Reading the interface of a minibinder for a bacterial phosphohistidine phosphatase

The target is a bacterial phosphohistidine phosphatase: MKRLFIIRHAKSSWSEPGRDDFDRPLGKRGKKDGPEMAKRLGDAGIHPDLIVASPAKRAKKTAQFMADGTGYDPEAIRYDDDLYLGTISYHLQLLATLFIQVDTLFLVGHNDTLTRLAEHLSGKNIGNVPTCGIVALEYADEPGFTATAGTGRLLFFWFPKDGEK

The starting design is an 84-residue helical minibinder: MSDSDLQAAFLRFLARRHGGDIEAVRRRLEEDDNGRYDNLSRLFRAMRHAARNGSASDIDDVEFVKRLMGYSDDDIAELRRLAQ

The site is built mostly from loops. Target R8, H9, R58 and H110 form a basic pocket, with W14, P17, L85 and D112 on the surrounding target surface. All structures and outcomes here are computed, not measured, and reflect how a model rates each predicted interface. Every mutation is made in the binder, and each mutant is compared with the working design, the best one so far.

Problem. Binder N39 hydrogen-bonds to target R8, N111 and N128. What does N39->D do?

Solution. It is predicted to improve binding greatly. D39 forms a salt bridge with target R8 and still rests against N111. The likely reason is that aspartate brings a negative charge to a basic pocket without adding bulk. This mutant becomes the working design.

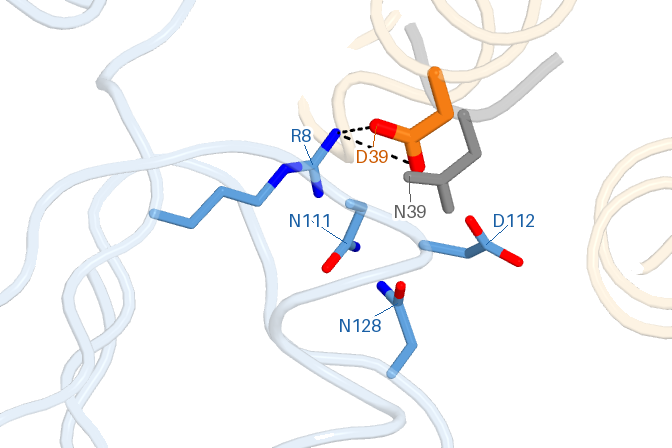
N39->D near target R8, N111 and N128, with the old side chain gray, the new one orange and target residues blue. In every panel, a dashed line is a polar contact in that particular model; a bond that most other predictions lack is treated as absent in the text.

Problem. Binder L68 only grazes target N128. How does L68->S fare?

Solution. Predicted binding is essentially unchanged. Serine makes faint contact with target D112, T115, G127 and N128, and the position seems to contribute little. L68 stays.

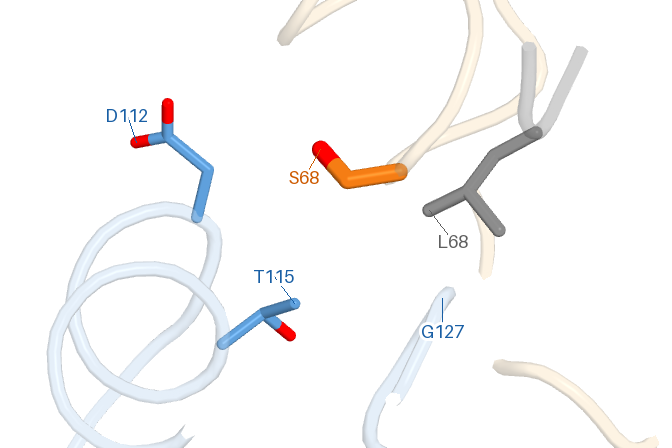
L68->S near target D112, T115 and G127, with the old binder overlaid on the new pose.

Problem. Binder I59 lies against target L85. What follows from I59->E?

Solution. Predicted binding is about the same. Glutamate finds no lasting partner, which suggests that this hydrophobic contact is dispensable. The working design keeps I59.

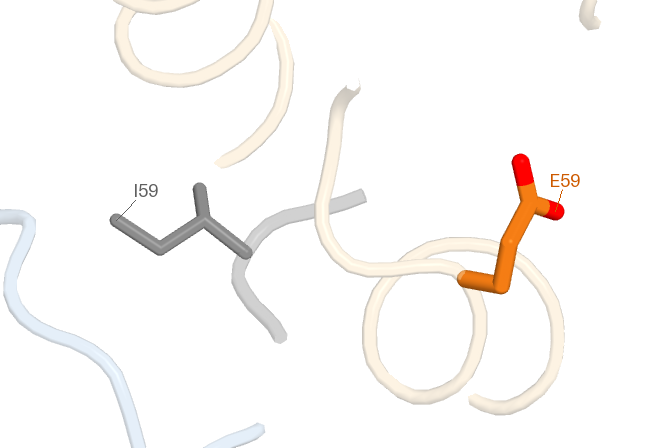
I59->E, with the old binder overlaid on the new pose.

Problem. Binder D33 forms a salt bridge with target R29 and a backbone hydrogen bond to T131. Binder D61 pairs with target R116 and sits near D112. What do D33->E and D61->S do together?

Solution. The pair is computed to be favorable. The backbone of E33 bonds to target R29, S61 hydrogen-bonds to target D112 and R116, and binder R42 gains a salt bridge with D112. Relief of repulsion near D112 may explain the gain, though neither mutation is tested alone. Both are carried forward.

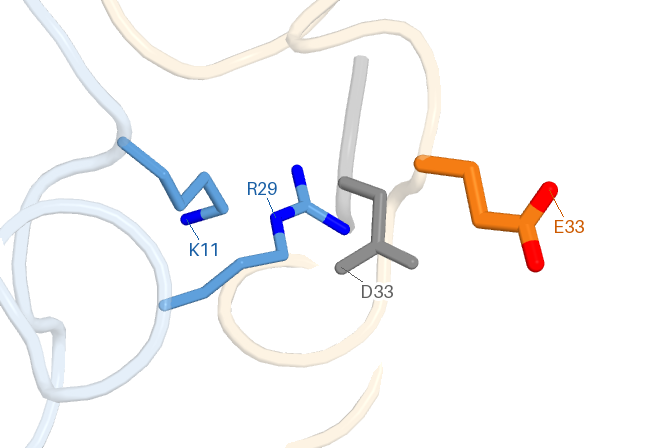
D33->E beside target K11 and R29.

Problem. Binder E30 rests on target W14 and hydrogen-bonds to its backbone. Binder D39 now forms salt bridges with target R8 and R58 and hydrogen bonds with H9, H110 and the N111 backbone. What happens with E30->I and D39->Y?

Solution. Predicted binding is sharply reduced. The model cannot place the binder reliably, so no new contacts can be read. Losing the polar bonds of both carboxylates is a plausible cause, but their shares cannot be separated. Neither mutation is kept.

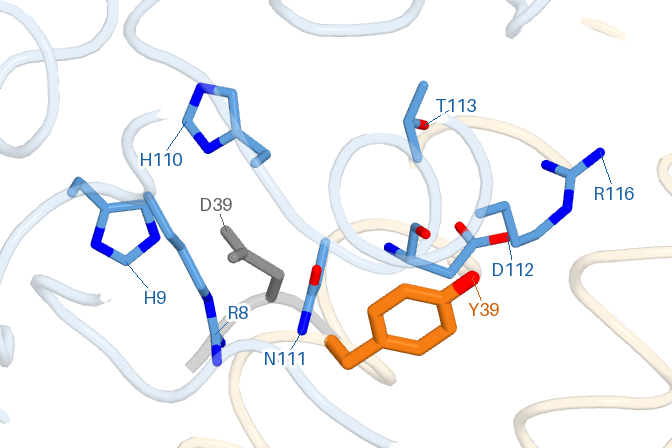
D39->Y, overlaid on the earlier pose, among target R8, H9, H110 and N111.

Problem. Binder Q7 hydrogen-bonds to the backbone of target P17 and touches G18. What is the effect of Q7->D?

Solution. It is expected to hurt. D7 only brushes target G18 and R19, and binder L11 loses contact with target P17. Aspartate is shorter and cannot donate a hydrogen bond to a backbone carbonyl, which probably accounts for the loss. Q7 stays.

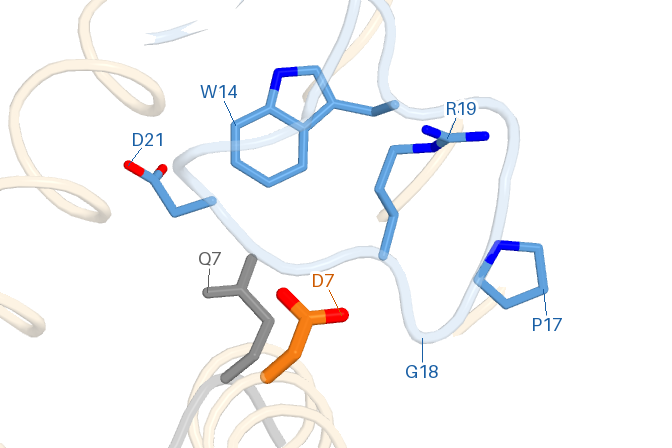
Q7->D beside target P17, G18 and R19.

Problem. Binder D39 pairs with target R8 and R58, while binder A46 lightly touches target L85. How do D39->L and A46->R fare?

Solution. Together they are predicted to impair binding. L39 lies against target N111 and D112 without the salt bridges. R46 bonds to the target's L85 backbone and pairs with D112, but approaches the positive R116. The lost pocket charge may outweigh these additions, and both mutations are dropped.

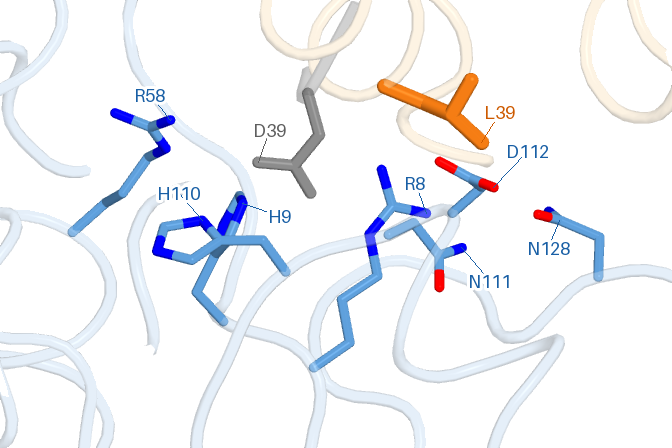
D39->L among target R8, R58, N111 and D112.

Problem. Binder E30 contacts target W14 and bonds to its backbone. What does E30->F do?

Solution. It is computed to be strongly unfavorable, and no dependable bound arrangement emerges. A phenyl ring could in principle stack on tryptophan, but it cannot make the hydrogen bond, which appears to matter more. E30 stays.

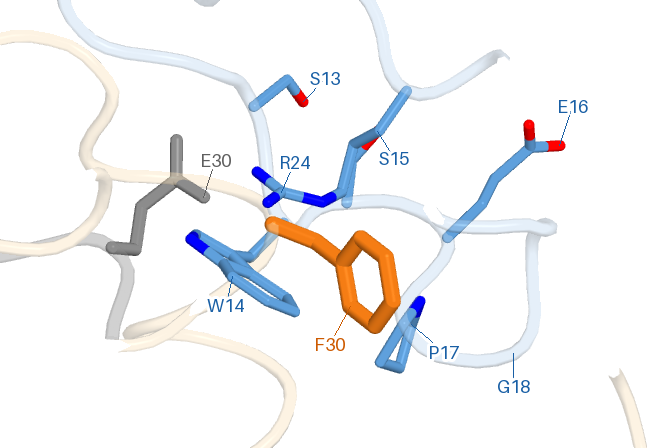
E30->F, overlaid on the earlier pose, near target S13, W14 and S15.

Problem. Binder D39 bonds to the arginines and histidines of the target pocket. What comes of D39->I?

Solution. Predicted binding is reduced. Isoleucine touches target R8, N111 and D112 but makes no polar bonds, and binder Q7 and L11 lose their contacts with target P17. Filling the pocket seems a poor substitute for matching its charge, and D39 remains.

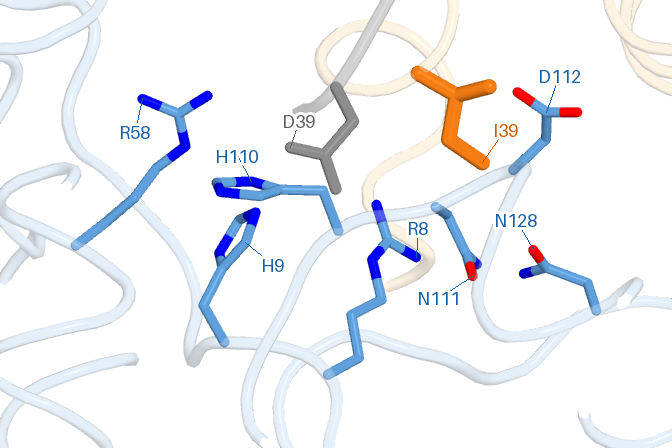
D39->I among target R8, R58, N111 and D112.

Problem. Binder E30 bonds to the backbone of target W14. Binder R42 bonds to the backbones of target Y84 and N111, lies against Y84 and H110, and pairs with D112. What do E30->Q and R42->H do?

Solution. They are expected to hurt badly. Q30 merely skims the target loop around W14. H42 keeps the bond to target Y84 and touches L85 and H110, but loses the links to N111 and D112. Either mutation could be responsible, and neither is kept.

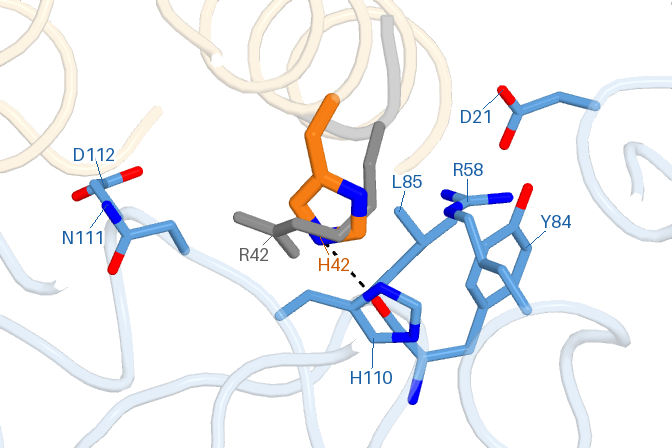
R42->H near target Y84, L85, H110 and D112.

Problem. The carboxylate of binder D39 engages target R8, R58, H9 and H110. How does D39->E compare?

Solution. It is predicted to impair binding. E39 keeps its links to target R8 and N111 but loses R58 and both histidines. The charge is the same, so the extra methylene probably moves the carboxylate out of position. Aspartate stays.

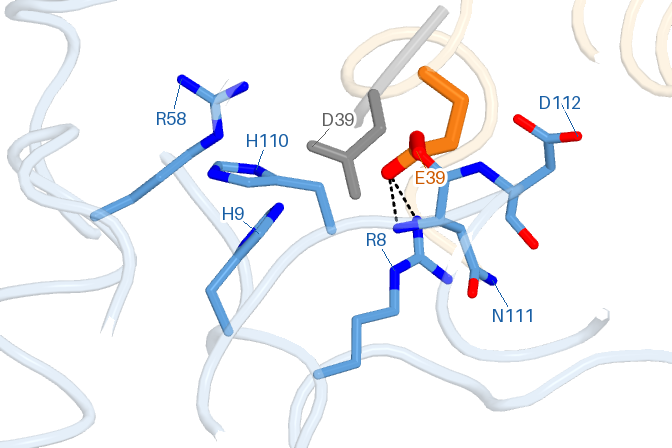
D39->E among target R8, H9, R58 and H110.

Problem. Binder L43 has only marginal contact with target D112. What follows from L43->F?

Solution. Predicted binding is improved. F43 is just as marginal against target D112, and binder D38 loses a contact with target H9, so the contacts do not explain the gain. F43 joins the working design.

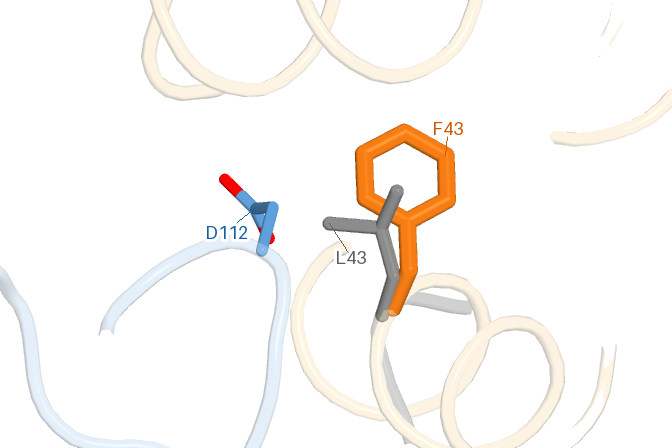
L43->F beside target D112.

Problem. Binder E30, in the second helix, still holds the backbone of target W14. What does E30->P do?

Solution. It is predicted to impair binding severely, leaving the binder's placement uncertain. Proline cannot supply glutamate's side-chain hydrogen bond and may also distort the helix. E30 is retained.

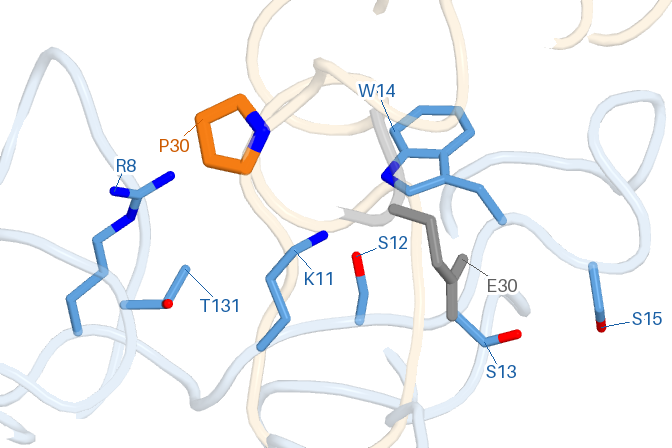
E30->P, overlaid on the earlier pose, near target S13, W14 and S15.

Problem. Binder Y37 grazes target W14, and binder D39 bridges target R8 and R58. What happens with Y37->M and D39->Q?

Solution. The mutant is computed to be unfavorable. M37 has no stable target contact, and Q39 bonds to target N111 without salt bridges. The missing charge would fit the other results at position 39, although M37 may contribute. Both are set aside.

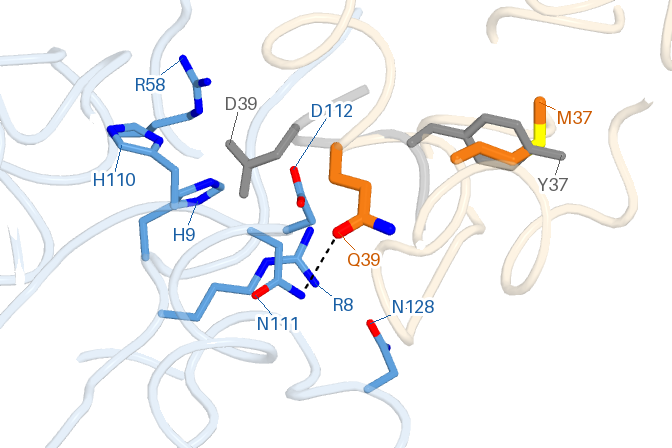
D39->Q and Y37->M, with target R8, R58, H110 and N111.

Problem. Binder D32 bonds through its backbone to target R29. Binder D38 pairs with target K11, hydrogen-bonds to S12 and W14, and bonds through its own backbone to target R24 and R58. How do D32->Q and D38->V fare?

Solution. Predicted binding is greatly reduced, and the model settles on no reliable complex. Valine cannot reproduce the polar side-chain bonds of D38, making it the likelier cause, but it is not tested alone. Both aspartates stay.

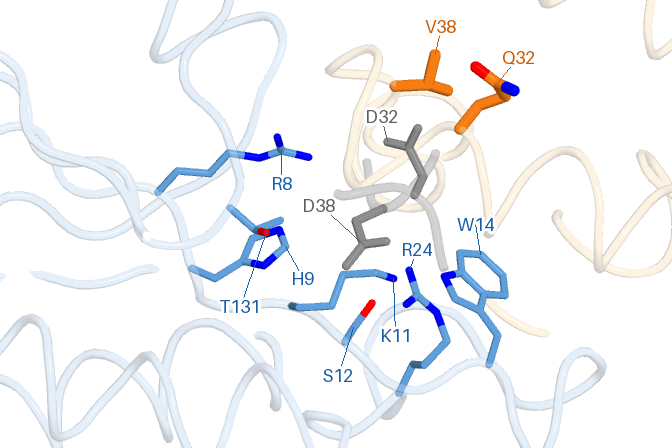
D38->V and D32->Q, overlaid on the earlier pose, with target K11, S12, W14 and R24.

Problem. Binder R26 lies against target W14 and P17, while binder N34 sits loosely by target R8, N128, P130 and T131. What do R26->V and N34->S do?

Solution. They leave predicted binding about unchanged. V26 touches the same target residues, and the backbone of S34 bonds to target N128. Position 26 may need only nonpolar surface, which either side chain offers. The working design stays as it is.

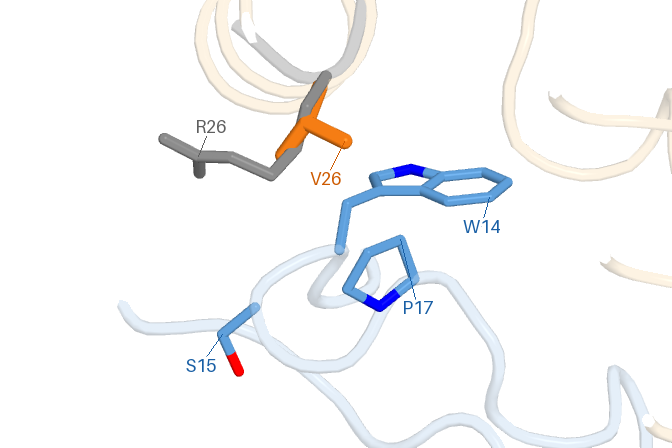
R26->V beside target W14, S15 and P17.

Problem. Binder N34 touches the target only lightly, and the backbone of binder G35 bonds to target R8. What comes of N34->W and G35->W?

Solution. The pair is expected to hurt. W34 finds no steady partner, while W35 keeps the bond and adds contacts with target N128, P130 and T131. Binder D32 and D38 lose backbone bonds to target R29 and R58, respectively, suggesting that the added bulk shifts the binder's loop. Neither is adopted.

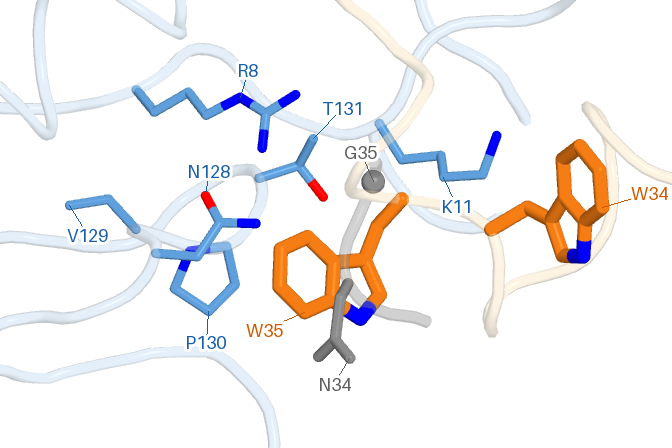
G35->W and N34->W, with target R8, N128, P130 and T131.

The best design overall carries N39->D, D33->E, D61->S and L43->F, and its predicted binding is greatly improved over the start: MSDSDLQAAFLRFLARRHGGDIEAVRRRLEEDENGRYDDLSRFFRAMRHAARNGSASDIDSVEFVKRLMGYSDDDIAELRRLAQ

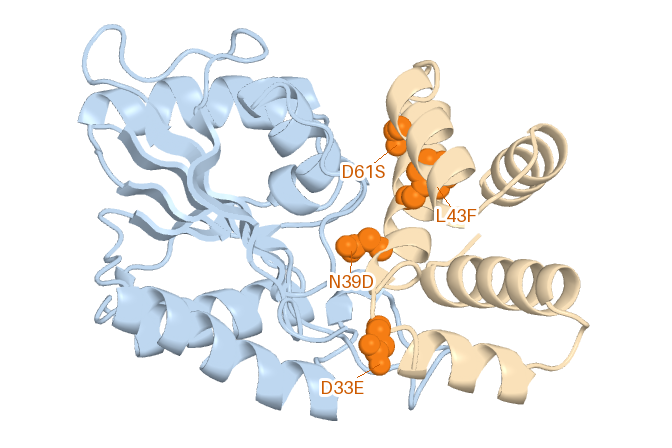
The final complex, with the target pale blue, the binder pale orange and side chains that differ from the start as orange spheres.

The predictions favor a binder that meets this target with precisely placed carboxylates. Binder position 39 does best with aspartate, which reaches target R8, R58, H9 and H110, and even glutamate falls short. Position 30 favors glutamate bonded to the backbone of target W14, and position 7 prefers glutamine to aspartate at the backbone of target P17. Binder D38, facing target K11 and S12, and binder R42, facing target Y84 and D112, also appear to carry the interface, though that evidence comes from paired mutations.

Near target D112, the predictions favor phenylalanine at binder position 43 and serine at 61, the latter tested only alongside E33. Binder positions 26, 59 and 68 tolerate the substitutions tried. The changes to avoid are neutral or longer side chains at 39, hydrophobic residues or proline at 30 and, more tentatively, loss of the carboxylate at 38 or large rings at both 34 and 35.